# Substitutions in a minibinder against a bacterial tRNA/rRNA methyltransferase/putative endonuclease

Target, a bacterial tRNA/rRNA methyltransferase/putative endonuclease, or possibly one domain of it: MRLEPPRSHHISYVPFVYLLRCSDGSFYVGSTRDLEQRLTEHALGVVKGYTSKRRPVELLWSLETDRVDDAAELERQIKGWRRAKRLALVEGRLGDLRALARAGPHSEGR

Starting minibinder, 81 residues: MSLESLKRVLEEVRKMREAVERGDFWIDEKGFIYINVEGREYVLYIEVTGEPFKKREQIVRFLKSLEAFLEEEIKKKEAEQ

Backbone model:
Amino acid sequence: MRLEPPRSHHISYVPFVYLLRCSDGSFYVGSTRDLEQRLTEHALGVVKGYTSKRRPVELLWSLETDRVDDAAELERQIKGWRRAKRLALVEGRLGDLRALARAGPHSEGR
Amino acid sequence: MSLESLKRVLEEVRKMREAVERGDFWIDEKGFIYINVEGREYVLYIEVTGEPFKKREQIVRFLKSLEAFLEEEIKKKEAEQ
Repeated sequence: MRLEPPRSHHISYVPFVYLLRCSDGSFYVGSTRDLEQRLTEHALGVVKGYTSKRRPVELLWSLETDRVDDAAELERQIKGWRRAKRLALVEGRLGDLRALARAGPHSEGR
Repeated sequence: MSLESLKRVLEEVRKMREAVERGDFWIDEKGFIYINVEGREYVLYIEVTGEPFKKREQIVRFLKSLEAFLEEEIKKKEAEQ
């Protein structure tokens, strides 16, 4: 495989949070320090659990962060989102995001 | 603790969006976006329906959406304290 960009597009050893669409239309969020290797593992079914049972998976987005703990924290926040909120982010509907972000008196327990 | 992480990510995302608005980015043949923020290169990937984002406007829209998400999460956590 030829690596092309003059700057490394090799995305090993930098933290990422990422979102996958699974074969059943559900979403999976994760974080990693080696995005290419982790995506390969998801595709091959070696990441046991949710995605291995719902292949093929599709990378919808990934975001590099400066710190590993920031990627992990963002992952945790996104895991708490409802499907409608995840969809609004993917589709870029800012108005819907604000309406969905208005929580009830407190967390609705999932 | 988690509040500080969200604030750091929000600041990072804002700087990325501003850099994209200035044209300080490039996109490789696979669709990965490399954004230059004050000499630091960040990698971003976004797609919809199997098509990676390739236009500045698309990238800016996504980053603004992510900023809005982070702003609301931060606001909620601040209200809990």

No experiments were involved; all structures and binding effects are computational predictions.

The site had three parts. In the middle, the binder's third strand paired with the target strand running from E58 to E64. On one side, the binder's first helix lay against a largely acidic surface that included target D66, D70 and E73. On the other, its second helix set F62 and F69 against a hydrophobic patch formed by target W61, W81, L89 and L97, with target K85 alongside. Each round made its substitutions in the best design so far.

Round 1. Given K30M, the binder was predicted to bind far worse. Binder K30 sat in a loop with no persistent target contact, yet with methionine there the complex could not be modelled reliably. The contacts did not explain so large a loss, and lysine stayed.

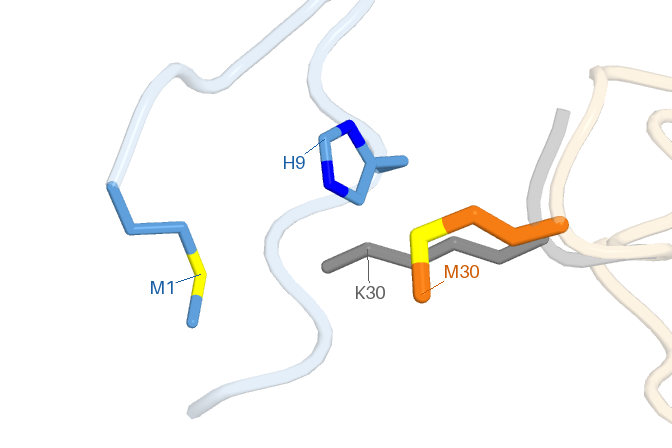
K30M laid onto the earlier design's pose, with the old side chain gray, the new one orange, and target M1 and H9 blue. Each close-up shows one of several predicted models, with close polar atoms joined by dashes; the text goes by what most predictions agree on, which may be fewer bonds.

Round 2. V13I+Y42N was expected to weaken the complex. In the first helix, isoleucine turned a glancing contact with target L63 into real packing. On the third strand, however, binder Y42 had lain against target E64 and D66 and hydrogen-bonded to D66, whereas asparagine only grazed E64. Losing the tyrosine plausibly outweighed the added packing, though neither substitution was tested alone. Both were dropped.

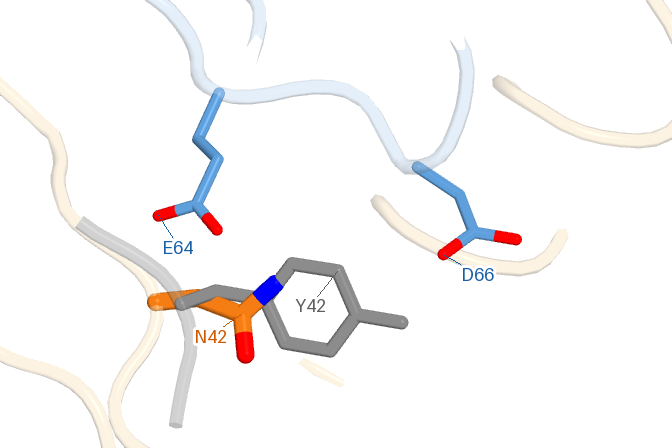
Y42N with target E64 and D66.

Round 3. The V9N variant was severely impaired in predicted binding. Binder V9, in the first helix, had rested against target D70, and the asparagine variant found no dependable placement on the target. Asparagine is polar and a poor helix former, so it may have been ill suited to a spot where the helix packs closely. Valine was retained.

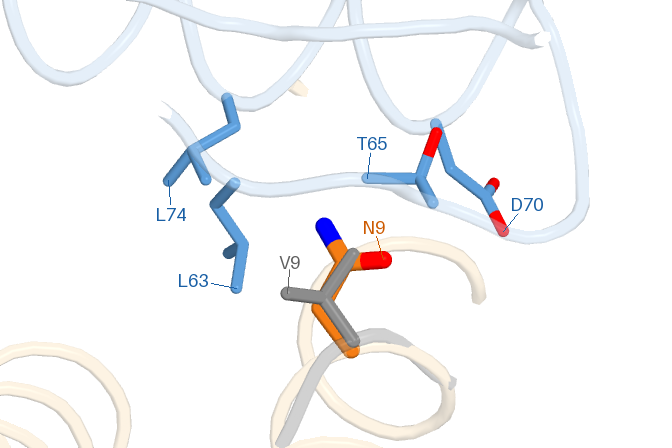
V9N laid onto the earlier design's pose, with target L63, T65, D70 and L74.

Round 4. Edited by L44A, the binder was computed to bind about as strongly as before. Leucine and alanine at this third-strand position both merely brushed target S62 and L63, suggesting that the larger side chain added little. Binder F32 also lost its contact with target I11, at no evident cost. The substitution was not carried forward.

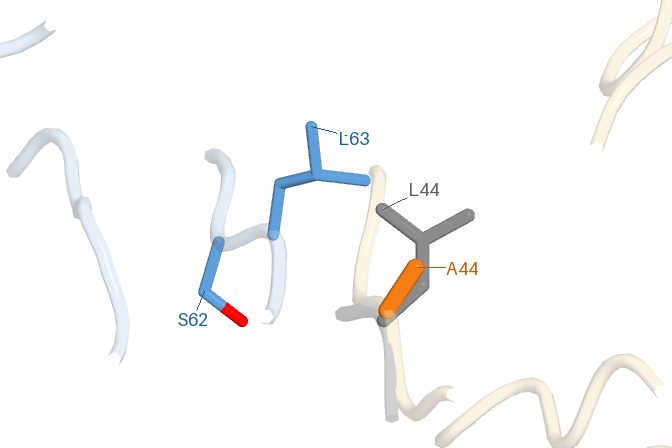
L44A with target S62 and L63.

Round 5. Y42F+L44K sharply weakened predicted affinity. Phenylalanine still lay against target E64 but, lacking the hydroxyl, lost the hydrogen bond to D66, along with the packing there. The new lysine leaned on target L63. Farther along, binder E47 lost its backbone pairing with target L60, and gains such as a salt bridge from binder K30 to target E36 did not compensate. This round alone could not apportion the damage, and neither substitution was kept.

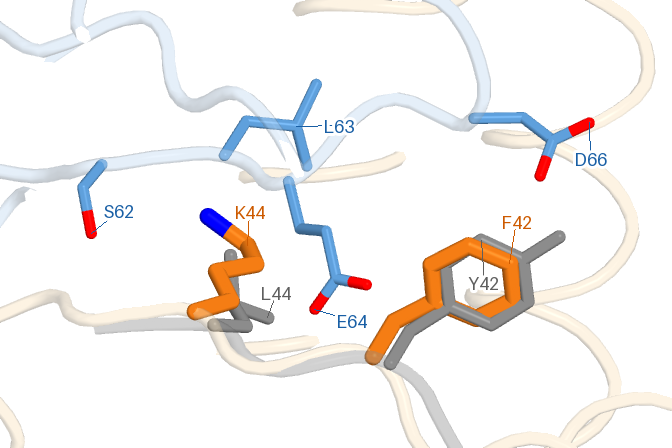
Y42F+L44K with target S62, L63, E64 and D66.

Round 6. With E41I, the binder was predicted to bind much as it had. Although position 41 belonged to the pairing strand, both glutamate and isoleucine only skimmed target E64. That marginal role probably explains why trading a charge for a hydrophobic group mattered so little. Glutamate stayed.

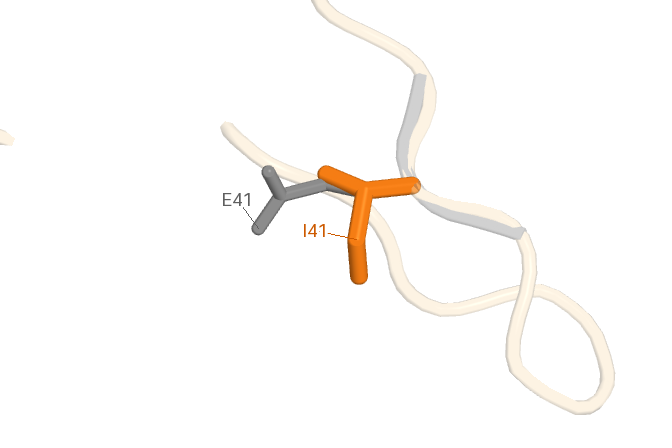
E41I, with the old binder laid onto the new pose and no target residue near enough to draw.

Round 7. Y42D was expected to weaken the complex greatly. Where tyrosine had packed against target E64 and D66, aspartate left the binder without a credible docked position. It removed the ring and would have put a negative charge beside two acidic residues, a likely source of repulsion. The starting sequence remained the best design so far.

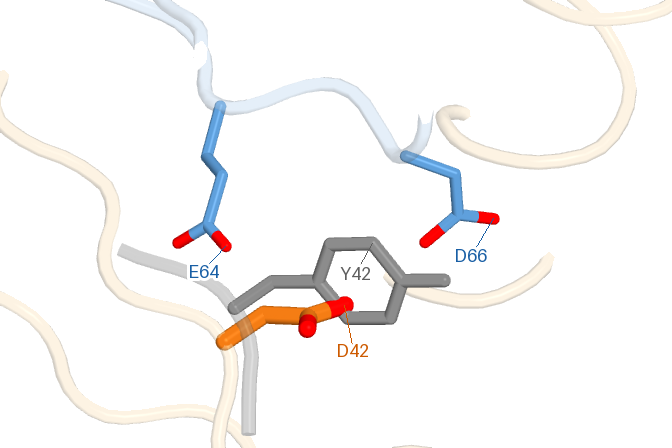
Y42D laid onto the earlier design's pose, with target E64 and D66.

Round 8. The L44K variant was badly impaired in modelled binding and was set aside. Leucine's faint contacts with target S62 and L63 gave way to no lasting contact at all. Since alanine had been tolerated, the trouble was probably the arrival of a long, charged side chain, which may have disturbed the binder's own packing. L44K could therefore have accounted for the loss in round 5, leaving the effect of Y42F unresolved.

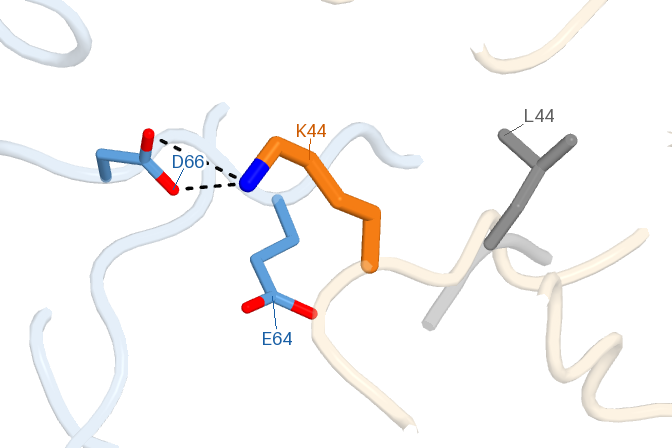
L44K, with the old binder laid onto the new pose and target E64 and D66 shown.

Round 9. Edited by S65T, the binder was predicted to bind more strongly. Serine in the second helix had touched target L94, while threonine reached both L94 and L89. Its extra methyl group presumably fitted this hydrophobic patch more fully. Elsewhere, binder V43 picked up target H9 and binder F32 let go of target I11. This variant became the best design so far.

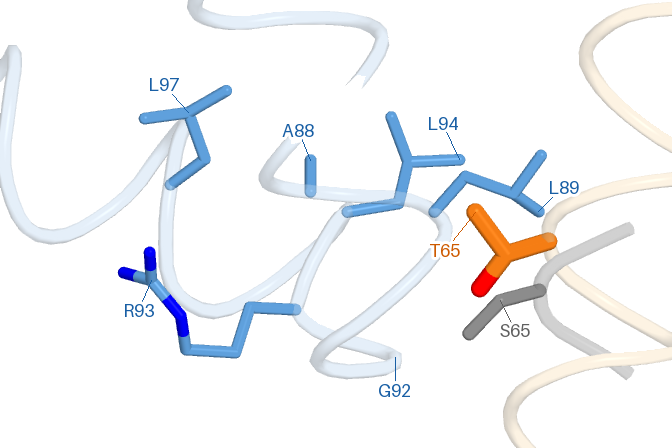
S65T with nearby target residues, including L89, G92 and L94.

Round 10. V9I left predicted affinity essentially as it was. Isoleucine kept valine's contact with target D70 and extended to L74, while binder Y34 and V43 both lost contact with target H9. Set beside V9N, this suggested that nonpolar character mattered more at position 9 than a little extra reach. Valine stayed.

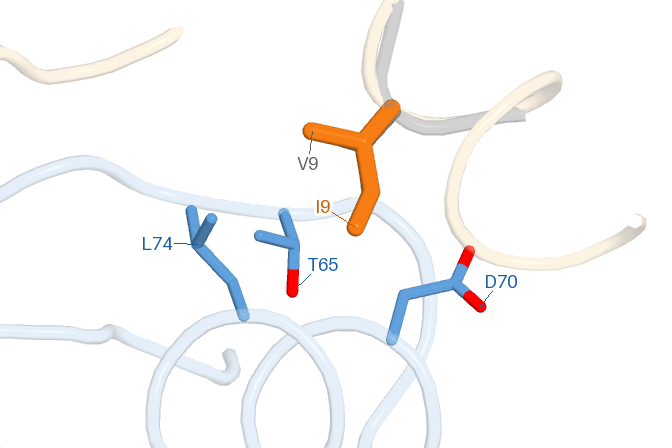
V9I with target T65, D70 and L74.

Round 11. Given F32Y+E73D, the binder was predicted to bind better. On the second strand, binder F32 had by now settled against target M1 and P6; tyrosine, with its added hydroxyl, made a hydrogen bond to target E36. In the second helix, the shorter aspartate preserved the salt bridge from binder position 73 to target K85 and added a hydrogen bond to target W81. Either new bond could have helped, and the two substitutions were carried forward together.

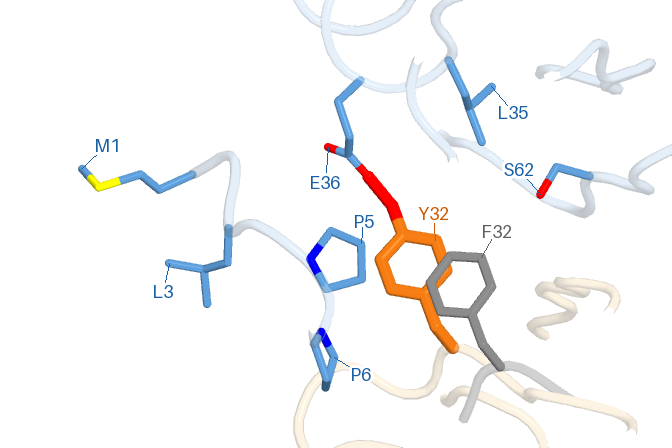
F32Y with nearby target residues, including M1, P6 and E36.

Round 12. T49K+D73L was expected to weaken the complex. Neither residue at binder loop position 49 held a consistent contact with the target. Leucine at binder position 73 lay against target Q77 but gave up the hydrogen bond to W81 and the salt bridge to K85, and binder E72 lost its own bridge to K85 as well. Those polar losses were the likelier cause, although T49K could not be cleared. The pair was discarded.

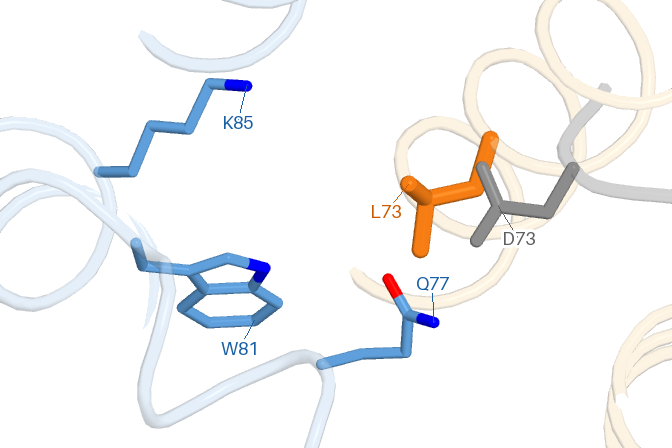
D73L with target Q77, W81 and K85.

Round 13. The R8E variant was heavily impaired in computed binding. Binder R8, in the first helix, had packed against target R67 and D70 and formed a salt bridge with D70. Glutamate might have eased the like-charge encounter with R67, but no trustworthy arrangement of the complex emerged. The neighboring target acids D69 and D70 probably counted for more, and arginine was retained.

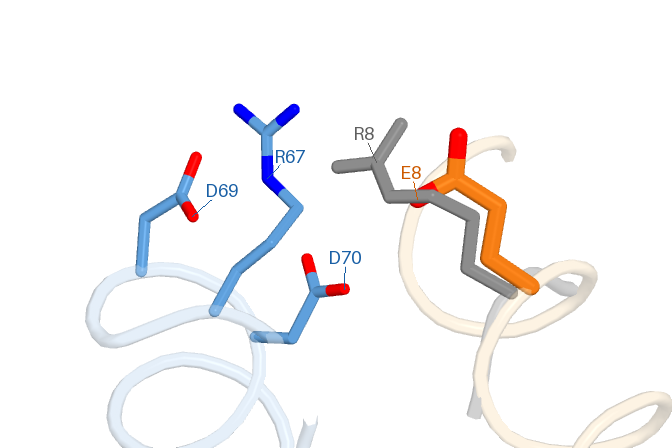
R8E laid onto the earlier design's pose, with target R67, D69 and D70.

Round 14. Edited by R8K, the binder was predicted to bind far less strongly. Lysine kept the positive charge but bridged to target D66 in place of D70, without arginine's packing against R67 and D70. Binder S5 also lost its hydrogen bond and packing with target D70. Charge alone thus seemed insufficient; arginine's longer reach and flat guanidinium group may have held this part of the helix in place. Arginine again stayed.

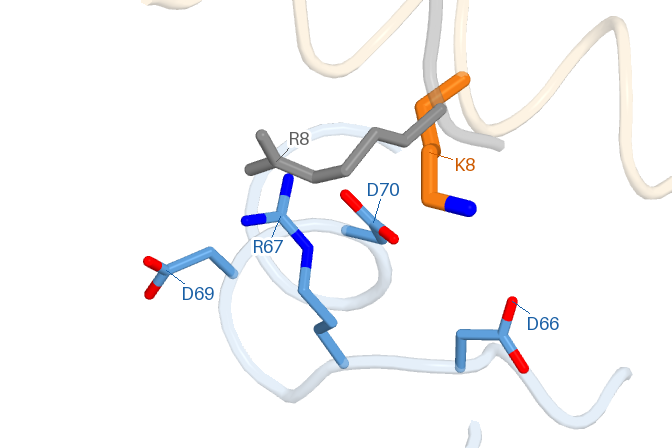
R8K with target D66, R67, D69 and D70.

Round 15. V9K+Y32L greatly weakened predicted affinity. Lysine touched target T65 and L74 as well as D70, but binder S5 came away from target D70 and E73, as though the first helix had shifted. Leucine at binder position 32 lost tyrosine's hydrogen bond to target E36 and found no stable replacement. New contacts elsewhere, including a salt bridge from binder E41 to target R7, did not rescue the variant. Either substitution could have been responsible, and both were dropped.

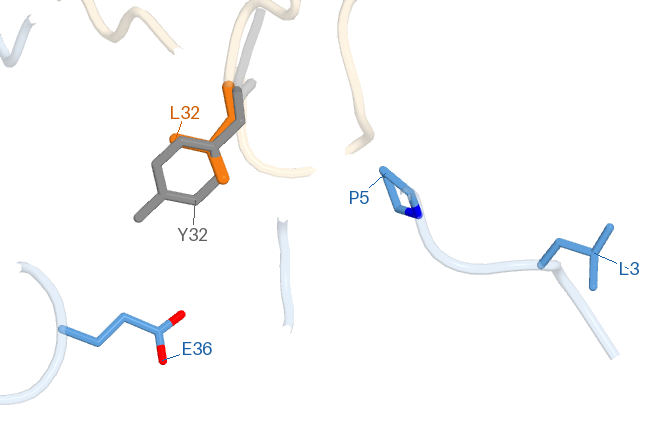
Y32L with target L3, P5 and E36.

Round 16. With F53A, the binder was predicted to bind better. Phenylalanine in the second helix had only grazed target V90, and alanine made no sustained contact. Elsewhere, binder D73 gained a hydrogen bond and packing with target Q77, while binder L44 and E47 lost some packing along the target strand. The local contacts did not explain the gain, which may have come from a small change in how the binder sat. The substitution was kept.

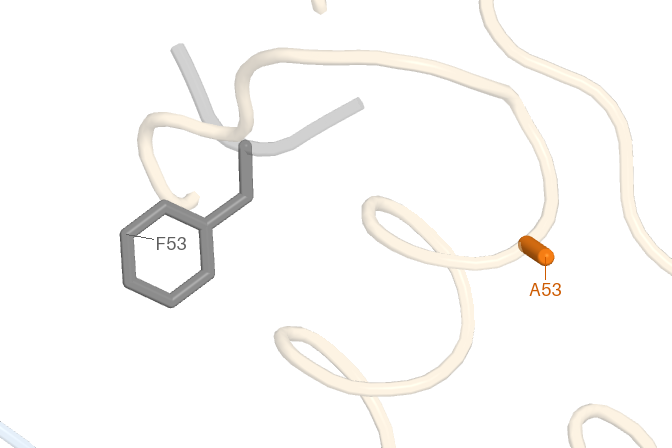
F53A, with the old binder laid onto the new pose and no target residue near enough to draw.

The best design overall carried F32Y+F53A+S65T+E73D. It ranked far above the start in predicted binding, and its interface was modelled with confidence.

Its sequence: MSLESLKRVLEEVRKMREAVERGDFWIDEKGYIYINVEGREYVLYIEVTGEPAKKREQIVRFLKTLEAFLEEDIKKKEAEQ

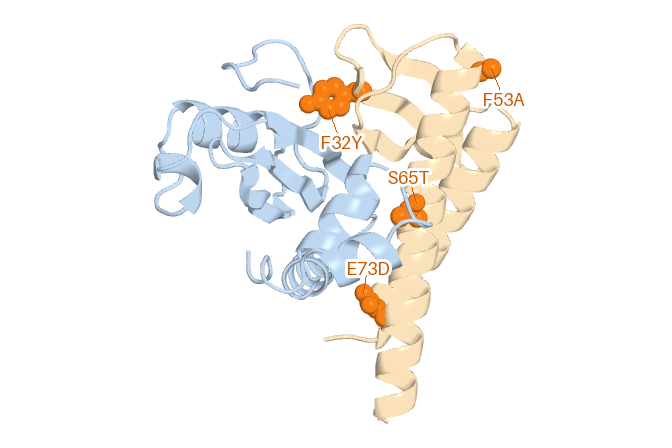
The whole final complex, with the target pale blue, the binder pale orange and the side chains that differ from the start as orange spheres.

Taken together, the predictions favored a binder that paired a strand with the target and supported it with a helix on each side. In the strand, binder V43 and Y45 supplied backbone hydrogen bonds to target E64 and S62, while binder R40 and Y42 engaged target E64 and D66. Tyrosine was the best-supported choice at position 42, and an acid there or a lysine at 44 was strongly disfavored. Isoleucine at 41 and alanine at 44 were tolerated without benefit.

Against the acidic surface, the models favored arginine at binder position 8, where even lysine failed, and a compact hydrophobic residue, valine or isoleucine, at 9. Against the hydrophobic patch, binder F62 and F69 provided aromatic packing, though neither was varied, and threonine was preferred to serine at 65. The best designs also had aspartate at binder position 73, facing target W81 and K85, and tyrosine at 32, facing target E36, although the evidence for both came from paired substitutions. Finally, the predictions favored lysine over methionine at binder position 30 and alanine over phenylalanine at 53, two preferences that direct contacts alone would not have revealed.